# Shaping a Minibinder for Glutaredoxin 1

Glutaredoxin 1 (Grx1) offers a binder a chemically mixed surface. Around its pair of cysteines, a proline and a tyrosine sit among polar loops and charges of both signs. A partner has to cover the nonpolar parts while compensating the polar groups it cuts off from water.

The target sequence: MFTVIFGRPGCPYCVRAKELAERLKEQRDDFDFRYVDIHAEGITKADLEKTVGKPVETVPQIFVDEKHIGGCTDFEAYVKEHQLLQ

The starting binder, a helical design of 93 residues: GGGEAIRELEELIERMRRVLGPEWEEFFRHMREFFEQYEDEPELLEEALRRMEELFERFLRRGKPKSEREIERFLEKVFEEIFEALDEWEARQ

The two are predicted to dock like this:
């Protein structure tokens, strides 16, 4: 299971999503993730919209196994629904 | 320089806390961290404050007690405007 988080420093939801992914990686041998700092990499909202396939207003934007899950709240729900943490 | 903006931020945070409740303190902490990080850049901080105050005034004009979802959307927009202000300021440097 591979997760990609598009976020930026200082964003509370981005920090929360990254911390959740870090917990998943610590607890699961089958989980890894990549955090993409869109500010540092010059990735615009328009670039994210192309990747997501729909309008994007906020960060983070999160993909699990190439499927767009949404933002931090959606990722938290996904983790709970799939029982990824004990 | 940035001390006046930080004082103004604390006044705004107190107003937001009274309206939104204490469960959103994590978000206020991130606002403080941004202002502390850029305390030497008063023009950036003044612009960020202006945008934050405008958003908060618009949020209040919608009336009635806010749902958790509405508060989350408000805070998301606040941080989006802070980062837009930062990006615009950086482009001028």
């Amino acid at each position: 299971m591979f997760t990609v988080i598009f976020g930026r420093p200082g964003c509370p939801y981005c920090v929360r999503a990254k911390e959740l992914a870090e917990r998943l990686k610590e607890q699961r041998d089958d989980f890894d993730f990549r955090y993409v700092d869109i500010h540092a990499e010059g990735i615009t909202k328009a670039d994210l919209e192309k990747t997501v396939g729909k309008p994007v207003e906020t960060v983070p934007q999160i993909f699990v196994d190439e499927k767009h899950i949404g933002g931090c709240t959606d990722f938290e729900a996904y983790v709970k629904e799939h029982q990824l943490l004990q | 320089g940035g001390g006046e903006a930080i004082r103004e931020l604390e006044e705004l945070i107190e107003r937001m806390r009274r309206v939104l409740g204490p469960e959103w303190e994590e978000f206020f902490r991130h606002m403080r961290e941004f202002f502390e990080q850029y305390e030497d850049e008063p023009e950036l901080l003044e612009e960020a404050l202006r945008r934050m105050e405008e958003l908060f005034e618009r949020f209040l004009r919608r009336g009635k007690p806010k749902s958790e979802r509405e508060i989350e959307r408000f805070l998301e927009k606040v941080f989006e405007e802070i980062f837009e202000a930062l990006d615009e300021w950086e482009a001028r440097q």

Each round mutates the best design so far, called the reference. All structures and outcomes are computed predictions, not measurements. Binder positions 26, 27 and 30 lie on helix 2, and positions 69 to 90 on helix 4.

## Round 1: F27M

Binder F27 rests against target P12 and Y13. With F27M, predicted affinity rises, and this variant becomes the reference. Methionine keeps both contacts, and its flexibility may permit the accompanying shift in pose. Binder E72 replaces E26 as the partner of target R16 and hydrogen-bonds to Y13, while binder R69 pairs with target D74.

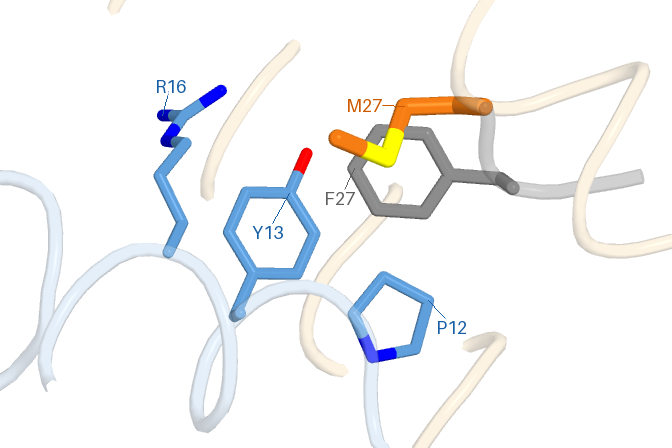
F27M is shown with target P12, Y13 and R16, with the old side chain gray, the new orange and the target blue. Only one of the repeated predictions is pictured each time, with dashes for its possible hydrogen bonds; the discussion ignores those that don't recur across predictions.

## Round 2: E72D

Binder E72 engages target Y13 and R16, near the target's like-charged E76. According to the model, E72D likely enhances binding, so it is kept. Aspartate preserves those contacts and also touches target T73, although binder E76 loses its hydrogen bond there. The shorter acid may simply fit better.

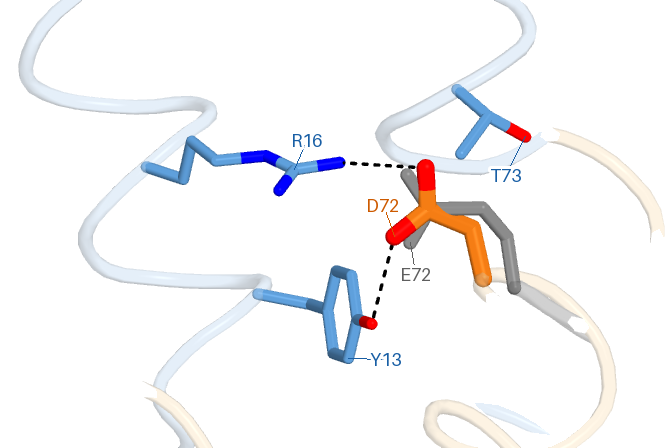
E72D is shown with target Y13, R16 and T73.

## Round 3: F79D

Binder F79 covers target P12 and Y13. F79D is predicted to be highly unfavorable for binding. The model cannot place the binder reliably, probably because a charge makes a poor cover for two rings.

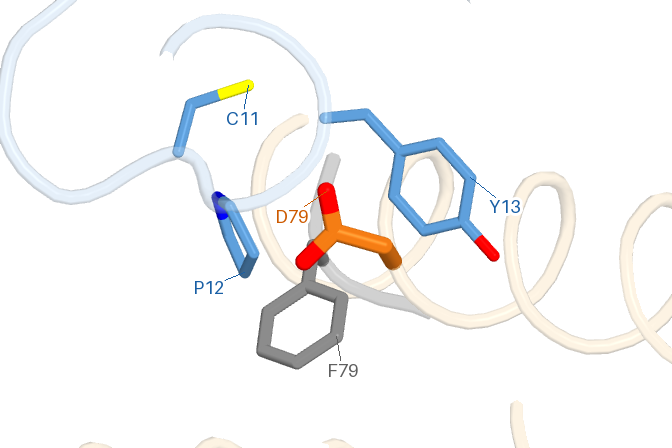
F79D appears beside target C11, P12 and Y13.

## Round 4: E80I

Binder E80 forms a salt bridge with target K45, touches E57 and T58, and hydrogen-bonds to the V59 backbone. As a result of E80I, expected affinity decreases. Isoleucine touches target T58 and V59, but its side chain cannot hydrogen-bond, a likely cost beside backbone groups.

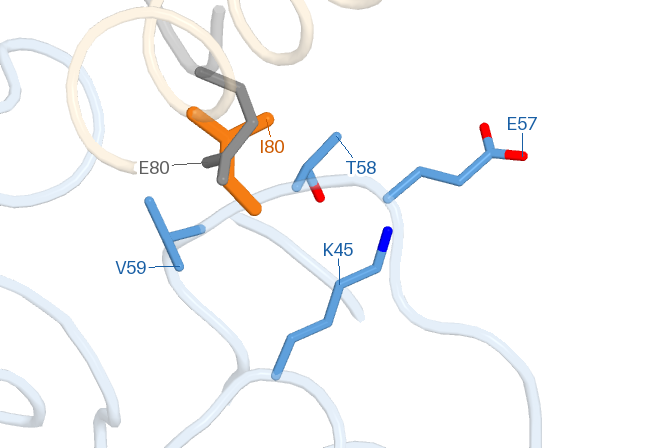
E80I is shown with target K45, E57, T58 and V59.

## Round 5: M27L, H30A, D72K

Binder M27 and H30 meet target P12, while binder D72 engages target Y13, R16 and T73. For this triple mutant, predicted affinity falls sharply, and no dependable pose emerges. Lysine could repel target R16, but the three effects cannot be separated.

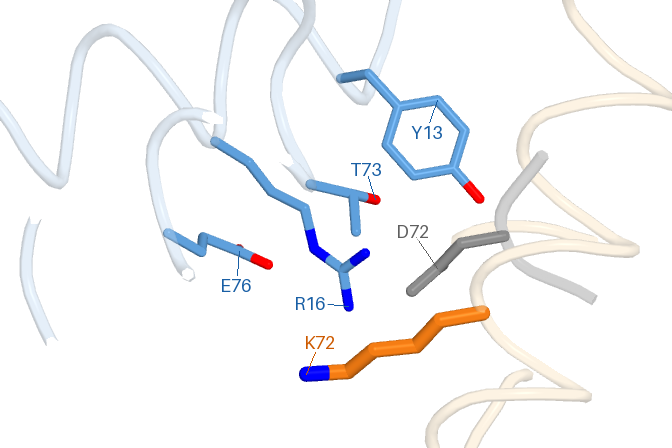
D72K appears with target Y13, R16, T73 and E76.

## Round 6: E76R

Binder E76 leans on target Y13. The model suggests that E76R diminishes binding. Arginine still reaches the ring, but the salt bridges to target D74 and R16 disappear, so the charge reversal may unsettle its neighbors.

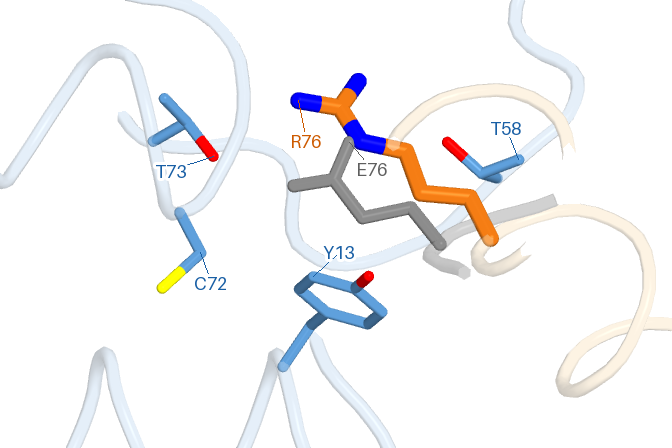
E76R is shown with target Y13, T58, C72 and T73.

## Round 7: D72I, E76T, F79K

Binder D72, E76 and F79 all touch target Y13. Together, the mutations are strongly unfavorable for modelled binding, leaving the pose uncertain. Charge at position 79 may again be harmful, though the other changes could contribute.

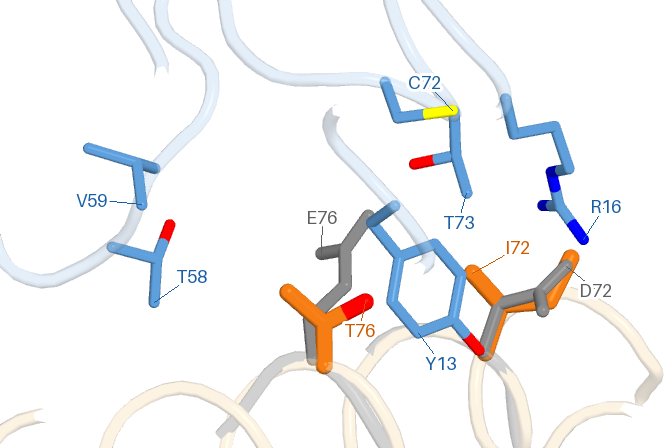
D72I and E76T are laid onto the earlier pose, near target Y13, R16, T58 and T73.

## Round 8: R69H

Binder R69 forms a salt bridge with target D74. After R69H, predicted affinity holds, and the reference keeps arginine. Histidine hydrogen-bonds to target T73 instead, suggesting that the bridge is replaceable.

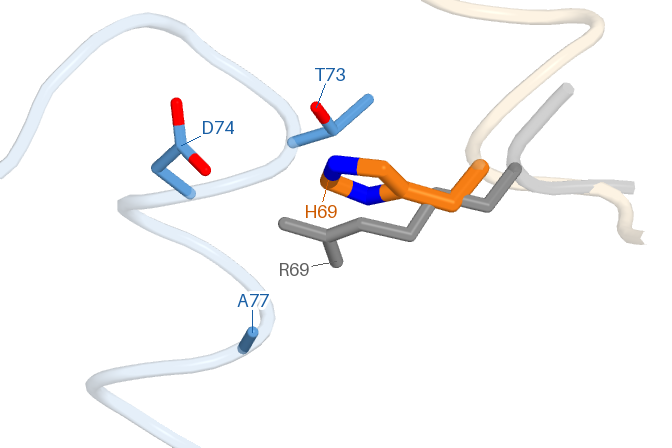
R69H appears beside target T73, D74 and A77.

## Round 9: L75A

Binder L75 lies against target Y13. For the L75A variant, computed affinity drops steeply. Alanine still touches the ring, but binder D72 loses its hydrogen bond to it, and binder M27 leaves target P12 and Y13. Leucine's bulk probably supports this whole cluster.

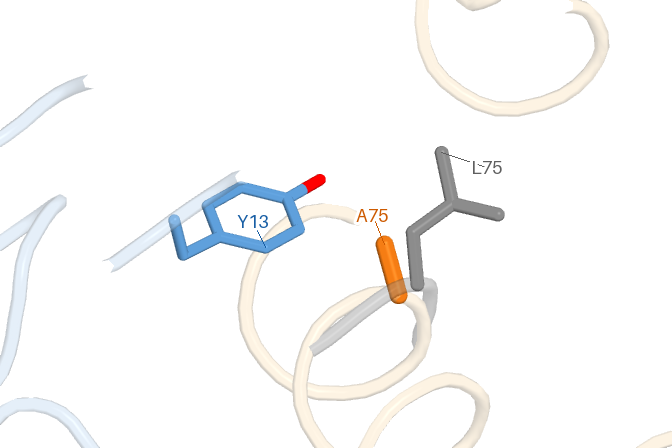
L75A is shown with target Y13.

## Round 10: E76W, E80Q, F83Q

Binder E76 touches target Y13, binder E80 engages target K45 and the E57–V59 loop, and binder F83 covers target R8, G10 and C11. The model indicates that these mutations greatly diminish binding. Without a trustworthy pose, the contacts cannot tell us why.

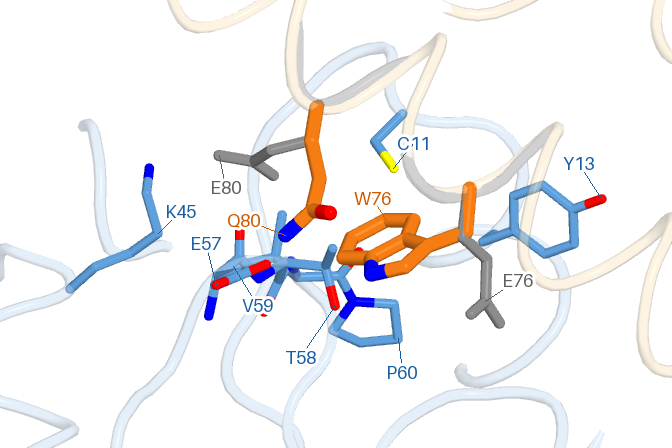
E76W and E80Q are laid onto the earlier pose, near target Y13, K45, T58 and V59.

## Round 11: F83W

Binder F83 sits over target R8, G10 and C11. F83W is predicted to be very unfavorable for binding. Tryptophan misses target C11, and binder E80 loses its bond to the target's V59 backbone. The larger ring probably fits this loop poorly.

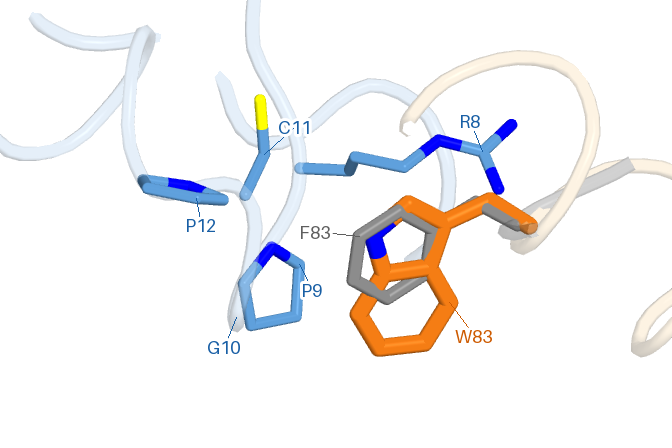
F83W appears with target R8 through P12.

## Round 12: R69Y, L75M, E76N

Binder R69 pairs with target D74, while binder L75 and E76 touch target Y13. With all three mutations, expected affinity increases, and they enter the reference together.

Binder Y69 touches target T73 and hydrogen-bonds to D74. Binder M75 and N76 stay on target Y13, and the asparagine also reaches target T58 and hydrogen-bonds to the V59 backbone. Binder D72 adds hydrogen bonds to target Y13 and T73. This richer network may explain the gain, but no single mutation can claim it.

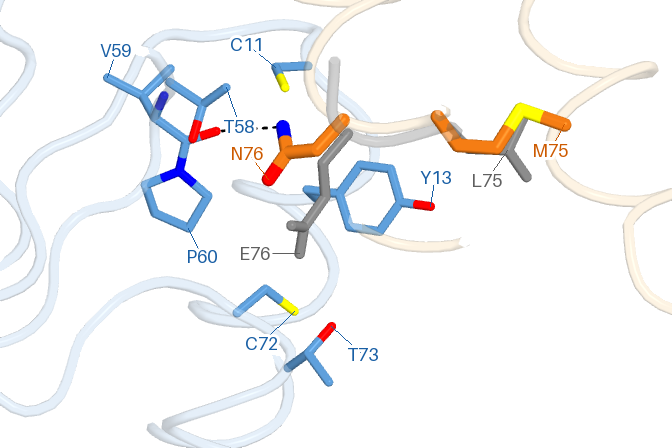
E76N and L75M are shown with target Y13, T58, V59 and their neighbors.

## Round 13: F79Y

Binder F79 still covers target P12 and Y13. For F79Y, predicted affinity stays level, and phenylalanine remains. Tyrosine makes the same contacts, so the ring seems to matter and the hydroxyl to add little.

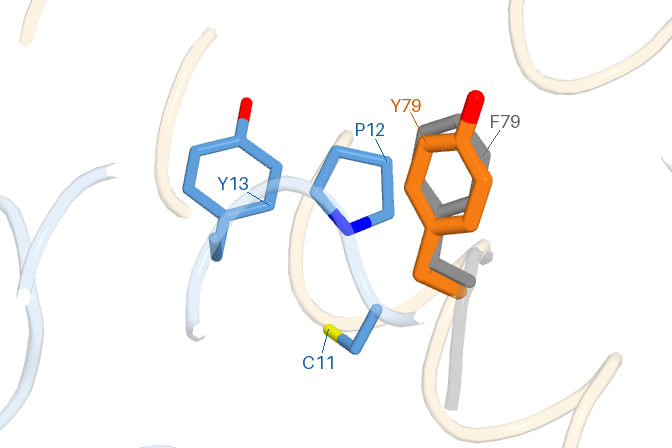
F79Y appears beside target C11, P12 and Y13.

## Round 14: E84K

Binder E84 forms a salt bridge with target K45. By the model's account, E84K likely weakens binding. The new lysine finds no stable partner, and repulsion from target K45 is a plausible cause.

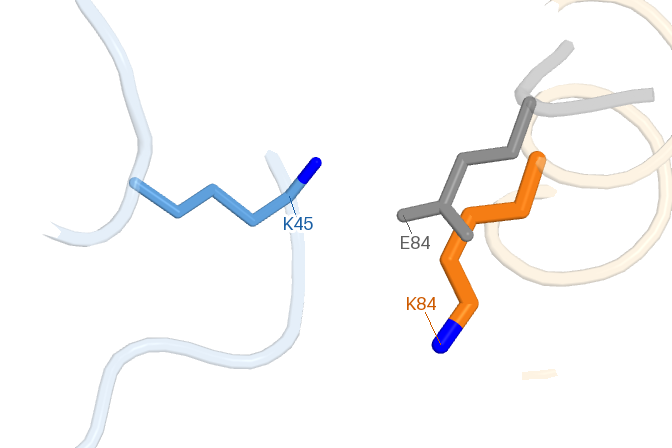
E84K is shown with target K45.

## Round 15: M75W

Binder M75 rests on target Y13. M75W is strongly unfavorable for predicted binding. Tryptophan keeps that contact, but binder Y69 leaves target T73 and D74, and binder D72 loses its bridge to target R16. Excess bulk may push this end of the helix away.

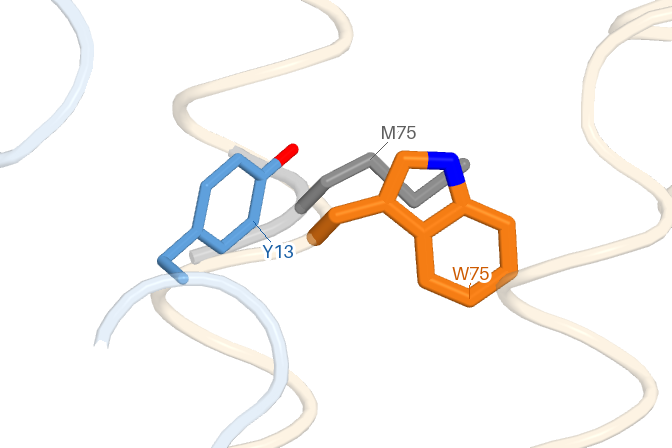
M75W appears beside target Y13.

## Round 16: D72V, N76L, E80S

Binder D72 engages target Y13, R16 and T73, while binder N76 and E80 both hydrogen-bond to the target's V59 backbone. With these mutations, modelled affinity decreases greatly. The binder adopts a different pose: valine meets target V4, leucine meets target F6, F63 and E66, and serine has no lasting contact. Losing several polar anchors at once may be responsible.

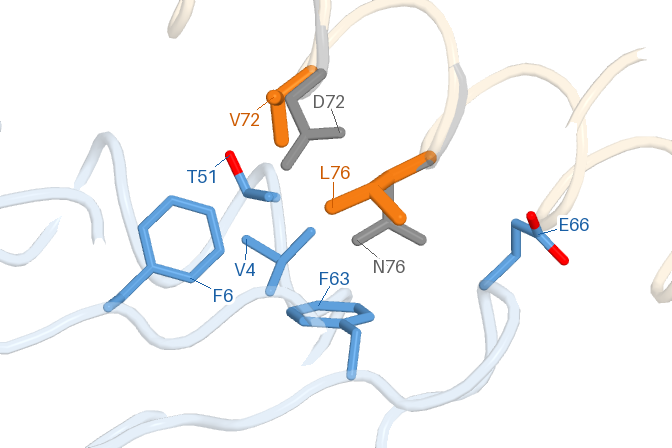
N76L and D72V are shown near target V4, F6, F63 and E66, with the old binder laid onto the new pose.

## Round 17: E80R

Binder E80 links target K45 with the E57–V59 loop. For E80R, predicted affinity falls far below the reference. Arginine hydrogen-bonds to the backbone of target E57 instead of V59 and brings positive charge near K45, both plausible costs. Binder Y69 also loses its bond to target D74, and binder F79 leaves target Y13.

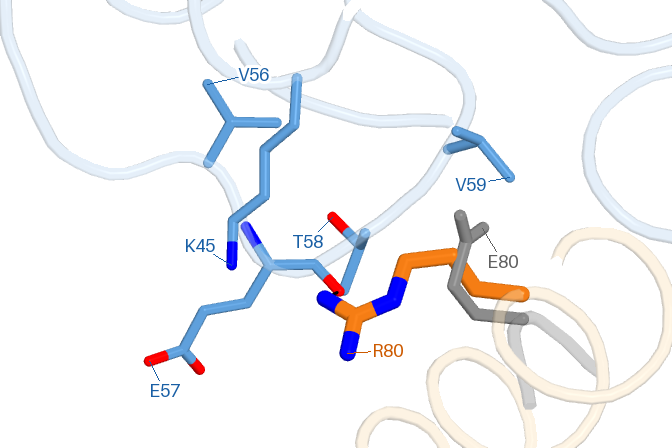
E80R is shown with target K45 and V56 through V59.

## Round 18: E80S

The same binder glutamate, bonded to target K45 and the V59 backbone, now becomes serine with no other change. The model suggests that E80S enhances binding, and it is carried forward. Serine keeps the backbone bond and the contact with target T58, while binder E90 gains a hydrogen bond to target H39.

Both binder salt bridges to target K45, from positions 80 and 84, are gone. Since isoleucine and arginine each lack the bond to target V59, that bond appears to matter more than charge pairing.

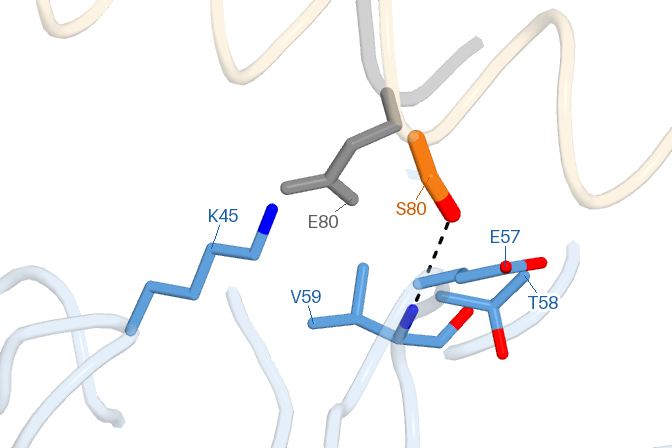
E80S appears with target K45, E57, T58 and V59.

## Round 19: N76E

Binder N76 touches target Y13 and T58 and bonds to the V59 backbone. N76E is predicted to be neutral for binding, so asparagine stays. Glutamate hydrogen-bonds to the backbone of target C72 and T73, while binder D72 loses part of its contact with target Y13. The gains and losses may cancel.

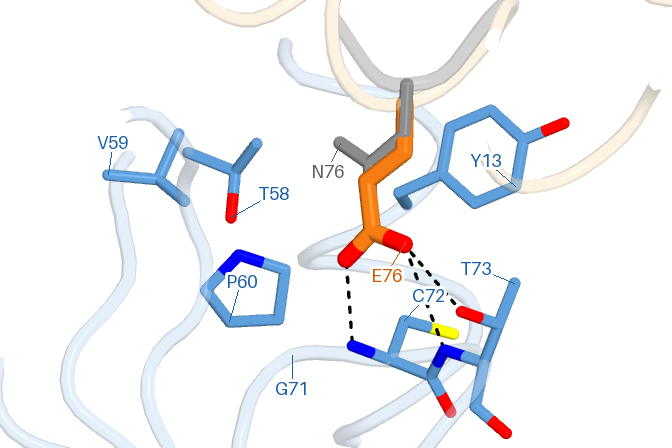
N76E is shown with target Y13, V59, C72, T73 and their neighbors.

## What Grx1 wants from a binder

The best design in this ranked series comes from round 18. It carries F27M, R69Y, E72D, L75M, E76N and E80S, and is predicted to bind far better than the start, with a confidently modelled interface.

Its sequence: GGGEAIRELEELIERMRRVLGPEWEEMFRHMREFFEQYEDEPELLEEALRRMEELFERFLRRGKPKSEYEIDRFMNKVFSEIFEALDEWEARQ

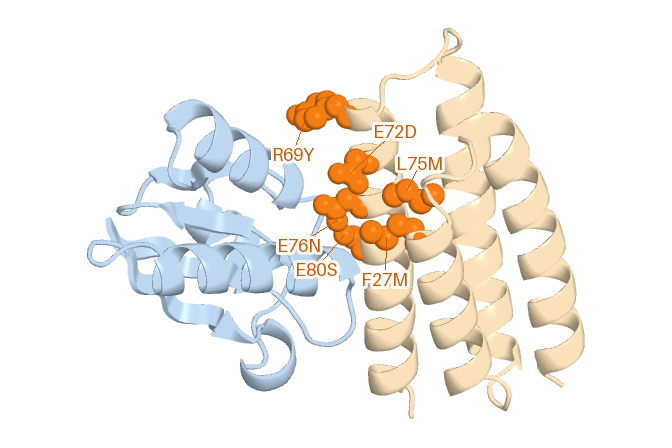
The final complex shows the target in pale blue and the binder in pale orange, with changed side chains as orange spheres.

The predictions favor a well-fitted nonpolar cover for target P12 and Y13: methionine at binder position 27, leucine or methionine at 75, and phenylalanine or tyrosine at 79. At 83, phenylalanine suits the target's R8–C11 loop.

Around that core, they favor short polar side chains: aspartate at 72 for target Y13 and R16, and serine at 80 for the target's V59 backbone. Position 76 accepts asparagine or glutamate, and 69 seems tolerant. In the final model, binder R73, K77, D87 and E90 also pair with target D74, E57, R8 and H39, respectively, though no round tests them.

The predictions argue against charge at 79, positive charge at 76, 80 or 84, isoleucine at 80, alanine at 75, and tryptophan at 75 or 83.